Client: What surface does the binder cover on this target, a bacterial YCII-related domain-containing protein?

The target sequence is MDSEDVPTVAYFLVLLHPAPSRDAAEPPWSAHVAFIDTMTELDVVLLGGEFGSPVAGAEAAYLLHTATRQEAETWAHKDPLVLDRYYVPEVVEWHLVGVAPGAIDPVLRLPK

The starting nanobody is EVQLVESGGGLVQAGGSLRLSCVASGIIVEKSVMAWYRQPPGNERDWVATIFREKLYYADSVKGRFTVSRDNAKNTLYLQMNSLEPEDTATYYCWDLLDDIWGQGTLVTVSS

Predicted structure:
Amino acid sequence: MDSEDVPTVAYFLVLLHPAPSRDAAEPPWSAHVAFIDTMTELDVVLLGGEFGSPVAGAEAAYLLHTATRQEAETWAHKDPLVLDRYYVPEVVEWHLVGVAPGAIDPVLRLPK
Amino acid sequence: EVQLVESGGGLVQAGGSLRLSCVASGIIVEKSVMAWYRQPPGNERDWVATIFREKLYYADSVKGRFTVSRDNAKNTLYLQMNSLEPEDTATYYCWDLLDDIWGQGTLVTVSS
Repeated sequence: MDSEDVPTVAYFLVLLHPAPSRDAAEPPWSAHVAFIDTMTELDVVLLGGEFGSPVAGAEAAYLLHTATRQEAETWAHKDPLVLDRYYVPEVVEWHLVGVAPGAIDPVLRLPK
Repeated sequence: EVQLVESGGGLVQAGGSLRLSCVASGIIVEKSVMAWYRQPPGNERDWVATIFREKLYYADSVKGRFTVSRDNAKNTLYLQMNSLEPEDTATYYCWDLLDDIWGQGTLVTVSS
């Protein structure tokens, strides 16, 4: 039985790479906004953004906190931009080794 | 067992209206993230609308013509479709994003 203080919550960076089949059609940006809003309200996403220039091909990323990598993978594949084959998600497990005291809650939350 | 059952599809002339229903069991529609998607014949699924709590989101192609609502007492999601066009011809699906459950779909055919 898990307790509230069990370290089962991990951080997963979801990198969004242009899909190979991405065409000129406008992707469903408003669906993606709805998706990010729902994850925010459910305390699944901590932060997200677009890169100033691609990082290893990725154009954007968001940071999730879920109990497992599989849960993070499941969330990433529900992204309307992934469903529309605009992006392919890459989930990277991130283990925090330090946080400045009072700077960031372990469950990081930023205004949009 | 979570089930979503769409109904209300049919043949309608351009300019007409239809209301689709999505009756849910095993989940509470009010507490989930619910969406409508459609798949035109021979094409990929397209996002139509999303409802989460008080927030409503629509694809540009349906704004002003389609309205999403729900009846919490009946645990039912609705899609009111007005000013239908032949391009709206598709199988319409409801999706419970949180549980990743899709309905079987209901066919809407709009004749010119």

Consultant: It covers a mostly helical patch, from about Ser30 to Glu41 and from Trp75 to Arg85, where nonpolar side chains lie among charged ones. Every structure and binding effect we discuss is computed, not measured. Numbering runs sequentially along each chain, without an antibody scheme.

Client: Binder Tyr57, in CDR2, rests against target Ala34 and hydrogen-bonds to Asp37. Could p.Tyr57Met give a tighter hold?

Consultant: No, a much looser hold is predicted, with no reliable binding pose. Methionine lacks both the flat ring and the hydroxyl, and either loss could matter.

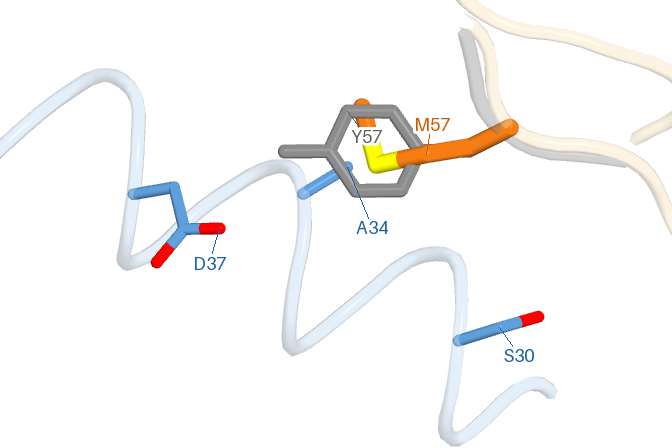
The p.Tyr57Met site with target Ser30, Ala34 and Asp37; close-ups show old side chains in gray, new ones in orange and target residues in blue. Each close-up shows one of several predicted models, with close polar atoms joined by dashes; the text follows the consensus of the predictions, so the two can differ.

Client: Val33 in CDR1 touches target Thr38. Leu98 in CDR3 touches target Trp75 and makes a backbone hydrogen bond to Lys78. If I introduce p.Val33Asn/p.Leu98Ile, does binding go down?

Consultant: Yes, predicted binding drops sharply, and the nanobody finds no convincing placement. One site turns polar while the other changes its branching, so neither can be singled out.

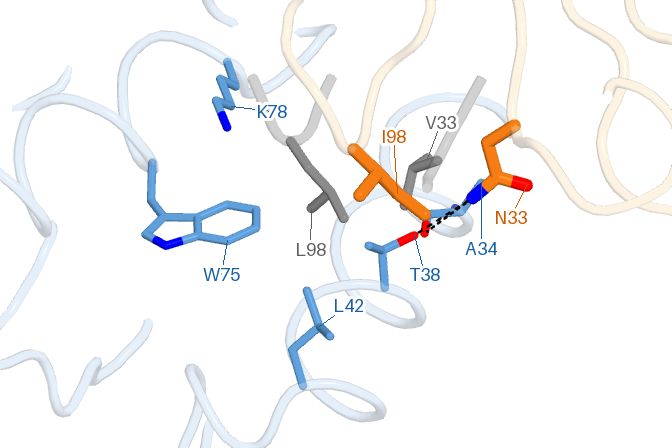
The p.Val33Asn/p.Leu98Ile sites with target Ala34, Thr38, Leu42, Trp75 and Lys78.

Client: Ser32 in CDR1 has no steady contact, while Phe52 in CDR2 lies against target Thr38 and Glu41. Say we engineer in p.Ser32Ala/p.Phe52His. Gain, loss or no real change?

Consultant: A large predicted loss, leaving the pose uncertain. Giving up phenylalanine's packing may contribute, but the two effects are entangled.

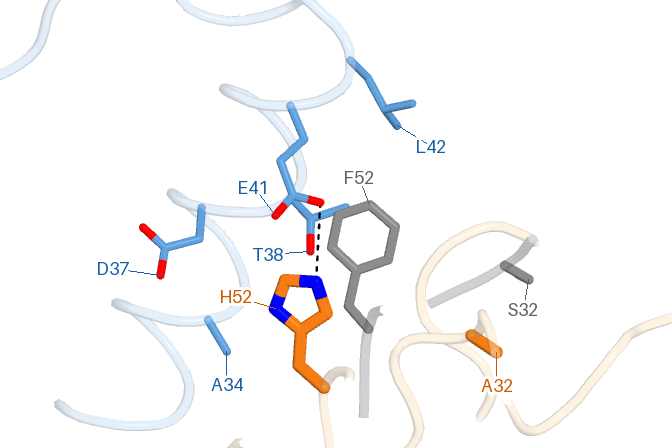
The p.Ser32Ala/p.Phe52His sites with target Asp37, Thr38 and Glu41.

Client: Leu97 in CDR3 nestles against target Phe35, Trp75 and Lys78, with a backbone hydrogen bond to that lysine. Predict the effect of p.Leu97Lys on complex formation.

Consultant: It is predicted to be strongly disfavoured, and no dependable pose emerges. A positive charge probably sits badly among aromatic rings and beside another lysine.

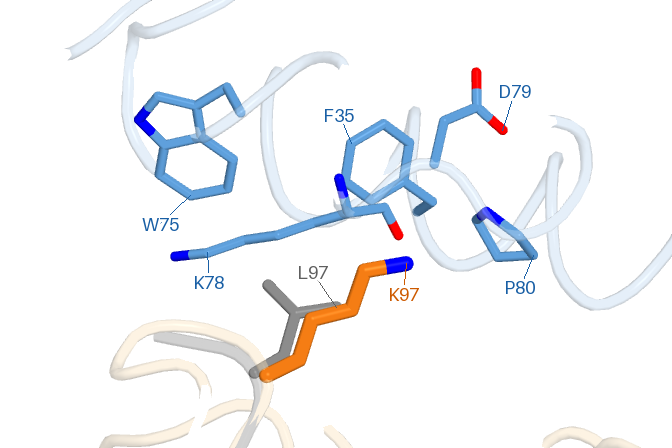
The p.Leu97Lys site with target Phe35, Trp75 and Lys78.

Client: Binder Val33 and Phe52 both touch target Thr38, Phe52 also meets Glu41, and Glu54 in CDR2 has no steady partner. Does p.Val33Asn/p.Phe52His/p.Glu54Lys undermine what the starting design does well?

Consultant: No, it builds on it, with a large predicted gain, and becomes the running best. Asn33 hydrogen-bonds to target Thr38 and the backbone of Ala34. His52 hydrogen-bonds to target Thr38 and Glu41 and leans on Asp37. Lys54 makes no steady contact.

The framework contacts shift too. The salt bridge to target Arg85 passes from binder Glu44 to Asp46, while binder Arg45 and Trp47 gain backbone hydrogen bonds to target Arg85 and Asp84, respectively. Binder Trp47 leaves target Ser30, and binder Tyr57 loses its bond to target Asp37.

Asn33 and His52 each appeared in a poorer design, so they may work as a polar pair around target Thr38. Lys54 could also help near this acidic stretch; no substitution earns the credit alone.

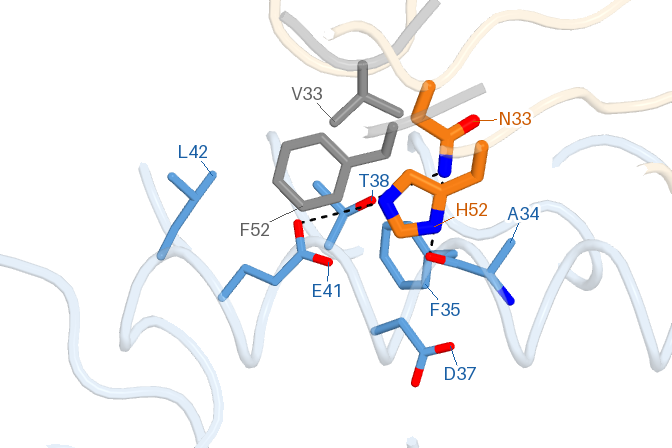
The p.Val33Asn and p.Phe52His sites with target Ala34, Asp37, Thr38 and Glu41.

Client: Binder Tyr57 now lies against target Ser30 and Ala34. Would you expect p.Tyr57Met to destabilise this complex?

Consultant: Yes, it is likely to be greatly destabilised, with no trustworthy pose. The bond to target Asp37 is already gone, which suggests that the ring's packing is what methionine cannot replace.

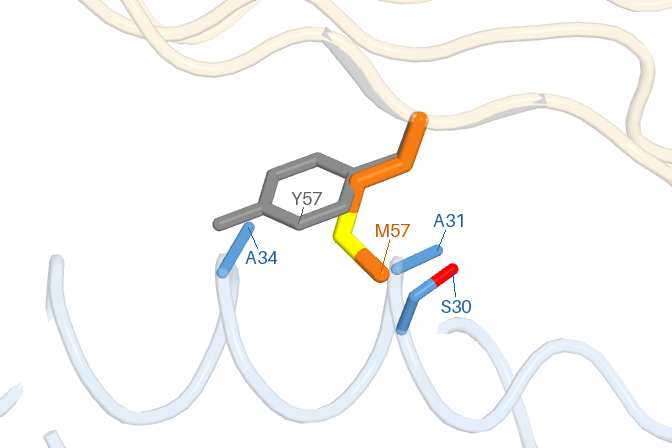
The p.Tyr57Met site with target Ser30, Ala31 and Ala34.

Client: In CDR3, Trp95 touches target Lys78 and Leu83, and Asp100 touches the same lysine. Could p.Trp95Phe/p.Asp100Ser tighten the hold?

Consultant: No, the modelled hold is far looser. Phe95 keeps target Leu83 but no longer reaches Lys78, to which Ser100 now hydrogen-bonds. That bond seemingly cannot make up for a smaller ring, a lost negative charge, or both.

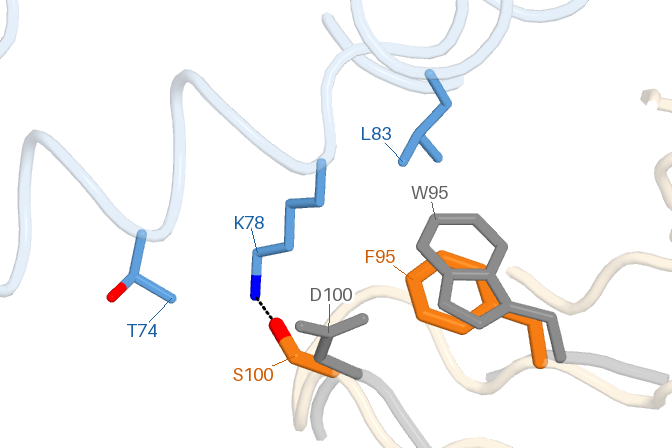
The p.Trp95Phe/p.Asp100Ser sites with target Thr74, Lys78 and Leu83.

Client: Binder Leu97 now meets target Phe35, Thr38 and Lys78, and Leu98 meets Trp75. Both bond to target Lys78 through the backbone, and binder Asp100 touches it too. With p.Leu97Arg/p.Leu98Ile/p.Asp100Phe, does binding go down?

Consultant: Yes, it falls steeply in the prediction, and no clear pose remains. Adding a positive charge and removing a negative one beside target Lys78 is a plausible cause, though no substitution is isolated.

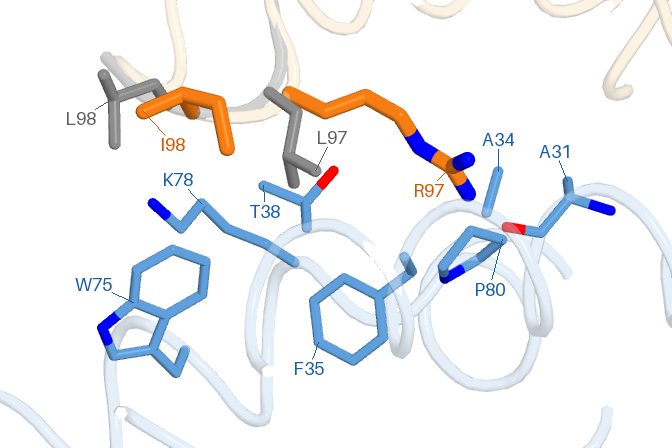
The p.Leu97Arg and p.Leu98Ile sites with target Phe35, Thr38, Trp75 and Lys78.

Client: Say we make only p.Leu97Gln, replacing the leucine against target Phe35, Thr38 and Lys78. Gain, loss or no real change?

Consultant: A large computed loss, without a reliable pose. Glutamine is uncharged, so even a neutral polar group seems unwelcome here.

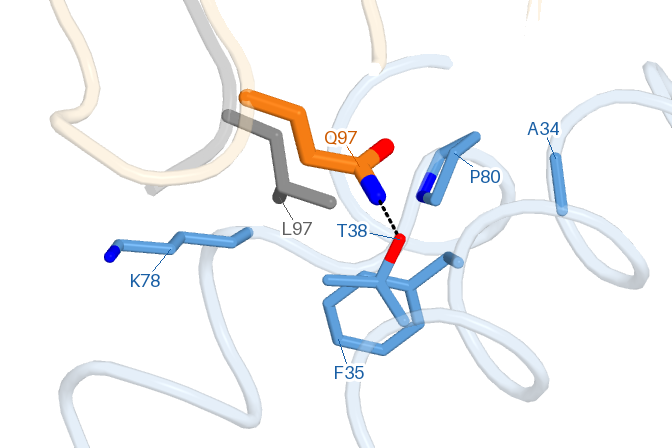
The p.Leu97Gln site with target Phe35, Thr38 and Lys78.

Client: Back to the binder's ring over target Ser30 and Ala34. What do you predict for complex formation with p.Tyr57Gln?

Consultant: It is predicted to be heavily disfavoured, and the placement becomes uncertain. Glutamine can hydrogen-bond, but presumably cannot cover these small helix residues as a ring does.

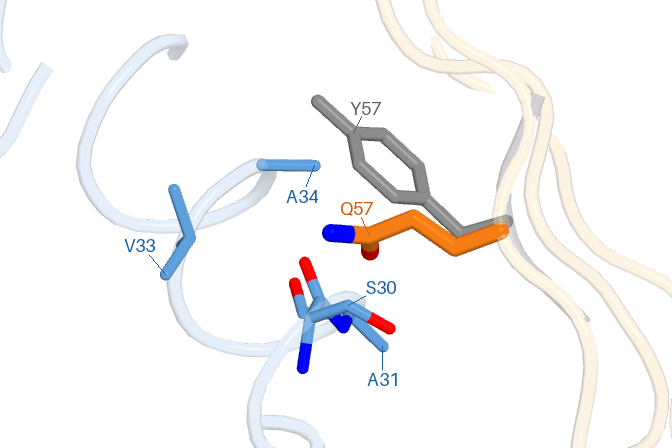
The p.Tyr57Gln site with target Ser30, Ala31 and Ala34.

Client: Does p.Leu97Glu, at the leucine touching target Phe35, Thr38 and Lys78, undermine the running best?

Consultant: Yes, severely, according to the prediction, which yields no convincing pose. Glutamate might in principle pair with target Lys78, but burying its charge against Phe35 probably costs too much.

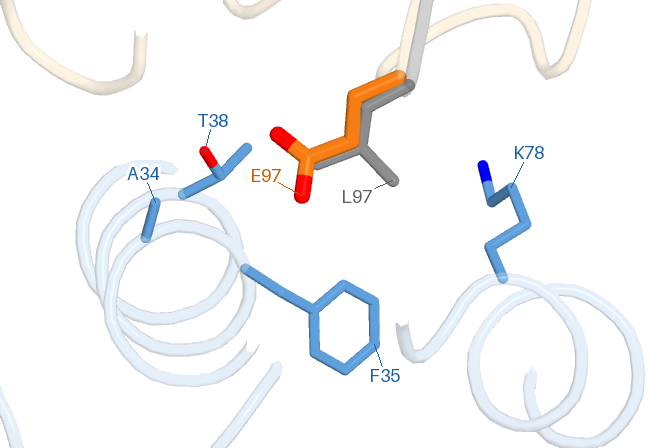
The p.Leu97Glu site with target Phe35, Thr38 and Lys78.

Client: Binder Leu98 rests on target Trp75, with its backbone bond to Lys78. Would you expect p.Leu98Ile alone to destabilise the complex?

Consultant: No, the complex is likely stabilised, and this becomes the running best. Ile98 keeps the backbone bond but sits against target Thr38 and Leu42 instead of Trp75, while binder Leu97 stops packing against target Lys78. Branching closer to the backbone may fit this spot better. Both earlier designs containing Ile98 fared badly, so its benefit apparently depends on the accompanying residues.

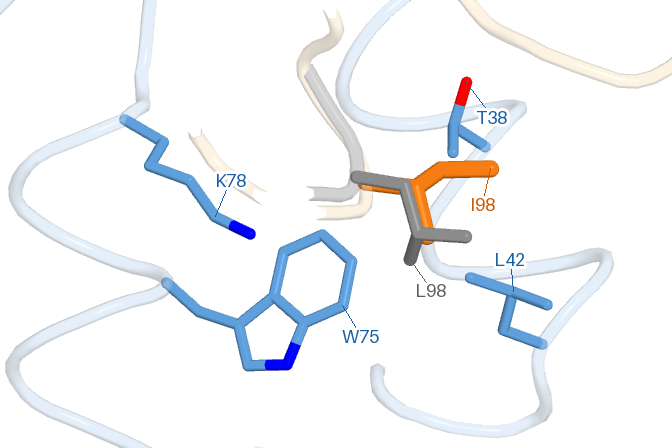
The p.Leu98Ile site with target Thr38, Leu42, Trp75 and Lys78.

Client: Ile28 in CDR1 has no steady contact. Nor, by now, does Lys55 in CDR2, which began with salt bridges to target Asp37 and Glu41. Could p.Ile28Asp/p.Lys55Asn give a tighter hold?

Consultant: Yes, a tighter hold is predicted, making this the running best. Neither new residue steadily touches the target, so the contacts don't explain the gain.

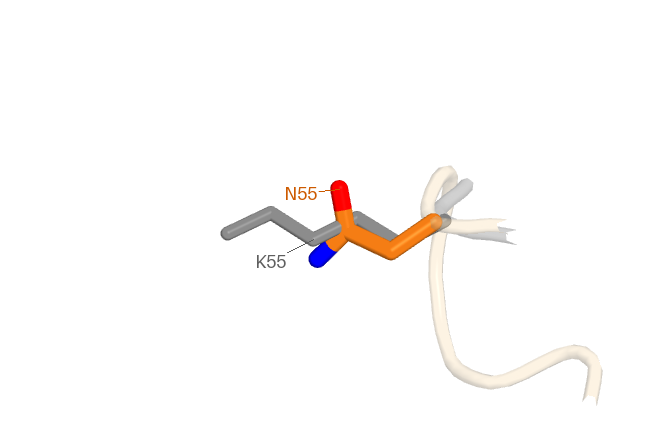
The p.Ile28Asp/p.Lys55Asn design at binder position 55, with no target residue close enough to draw.

Client: Binder Ser32 still has no steady partner. If I introduce p.Ser32Ala, does binding go down?

Consultant: No, predicted binding holds steady, and the running best is unchanged. Ala32 also makes no lasting contact, which may explain the tolerance. Elsewhere, binder Asp60 gains a backbone hydrogen bond to target Glu26, without evident benefit.

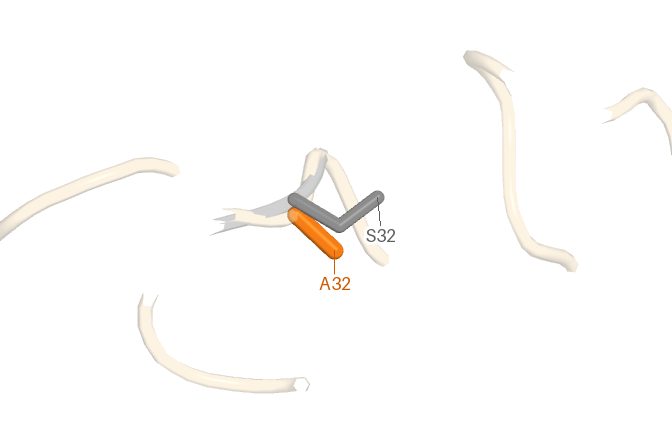
The p.Ser32Ala site, with no target residue close enough to draw.

Client: Binder His52 touches target Asp37 and hydrogen-bonds to Thr38 and Glu41, while Tyr57 covers target Ser30 and Ala34. Say we engineer in p.His52Arg/p.Tyr57Ser. Gain, loss or no real change?

Consultant: A large predicted loss, with no dependable pose. Arginine may be too long to reproduce histidine's bonds, but removing the tyrosine ring could be enough by itself.

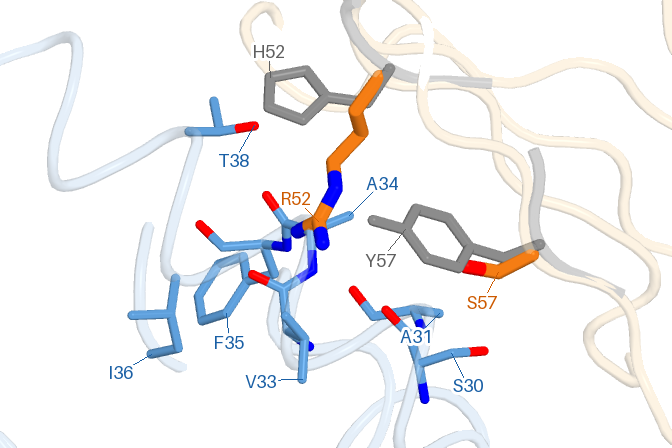
The p.His52Arg/p.Tyr57Ser sites with target Ser30, Ala34 and Thr38.

Client: With binder Tyr57 on target Ser30 and Ala34, and binder Asp100 on target Lys78, predict the effect of p.Tyr57Asp/p.Asp100Glu on complex formation.

Consultant: It is predicted to be strongly disfavoured, and the pose is unresolved. Glu100 preserves the charge, so suspicion falls on the lost ring, although the longer acid may contribute.

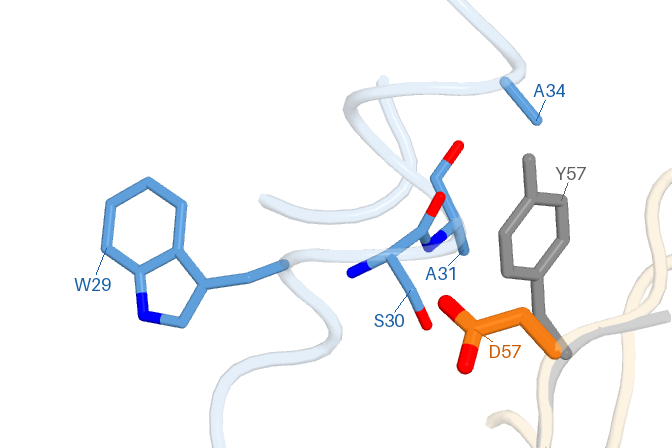
The p.Tyr57Asp site with target Trp29, Ser30, Ala31 and Ala34.

Client: Binder Trp95 spans target Lys78 and Leu83. Binder Leu97 touches target Phe35 and keeps its backbone bond to Lys78. Does p.Trp95Tyr/p.Leu97Ala undermine the running best?

Consultant: Yes, it badly undermines predicted binding, leaving no credible pose. Both side chains shrink, probably removing nonpolar packing, but their shares cannot be separated.

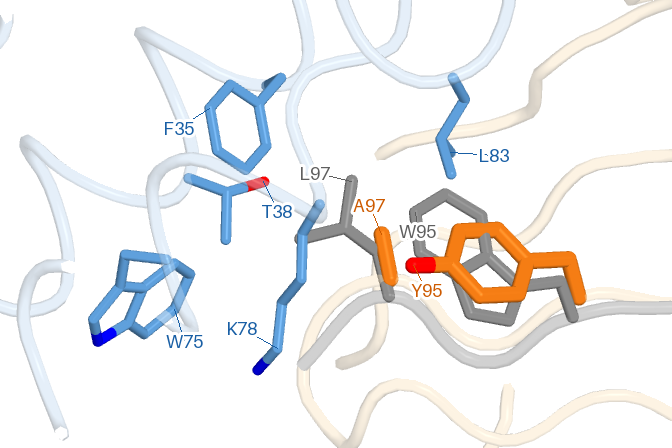
The p.Trp95Tyr/p.Leu97Ala sites with target Phe35, Lys78 and Leu83.

Client: Would you expect p.Leu97Pro, at that leucine touching target Phe35 and bonded to Lys78, to destabilise the complex?

Consultant: Yes, it is likely to be much less stable, with no reliable placement. Proline is nonpolar, but it has less reach, restricts the backbone and lacks an amide hydrogen. It may disturb both the packing and the loop's shape.

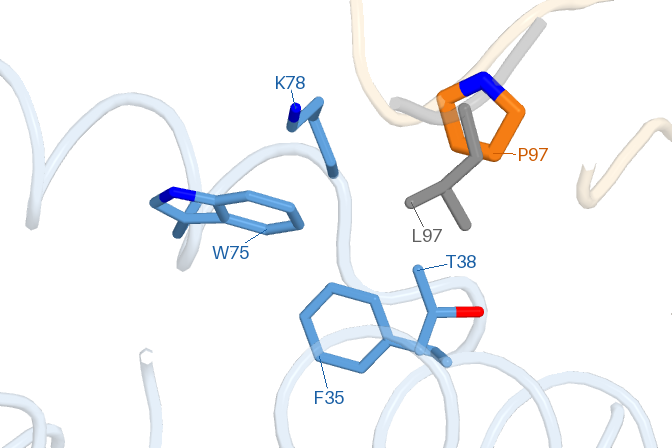
The p.Leu97Pro site with target Phe35, Thr38, Trp75 and Lys78.

Client: Which design comes out best overall?

Consultant: The one carrying p.Ile28Asp/p.Val33Asn/p.Phe52His/p.Glu54Lys/p.Lys55Asn/p.Leu98Ile. It is predicted to bind far better than the start, with a confidently modelled interface.

Its sequence is EVQLVESGGGLVQAGGSLRLSCVASGIDVEKSNMAWYRQPPGNERDWVATIHRKNLYYADSVKGRFTVSRDNAKNTLYLQMNSLEPEDTATYYCWDLIDDIWGQGTLVTVSS

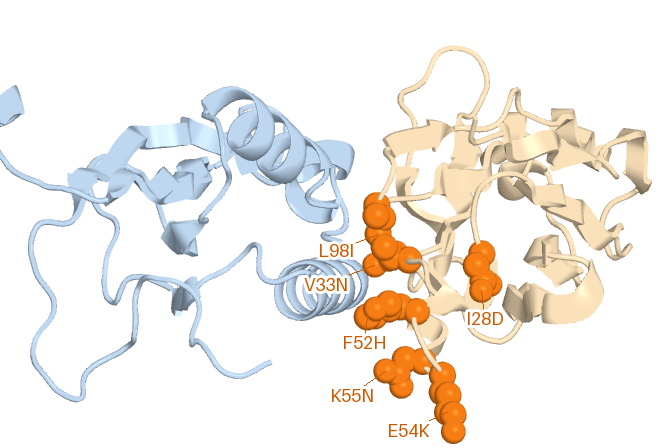
The whole final complex, with the target in pale blue, the binder in pale orange and side chains that differ from the start as orange spheres.

Client: So what does this target want from a binder?

Consultant: The predictions favour polar partners for the helix bearing target Thr38 and Glu41. Binder Asn33 and His52 supply hydrogen bonds there and are best kept together, while Arg53 forms a salt bridge with that glutamate.

Around them, the predictions favour well-fitted packing: binder Tyr57 over target Ser30 and Ala34, Leu97 against target Phe35, Ile98 against target Thr38 and Leu42, and Trp95 across target Lys78 and Leu83. Target Lys78 also takes backbone bonds from binder positions 97 and 98 and touches binder Asp100. Binder framework residues 44 to 47 engage target Asp84 and Arg85, though none was varied.

Avoid removing the ring at binder position 57, or putting charge, polarity or proline at 97. Be wary of shrinking binder Trp95 or replacing Asp100, though those changes were only made in combinations. And judge each substitution in context, since the same side chain can appear in both a large predicted loss and a large predicted gain.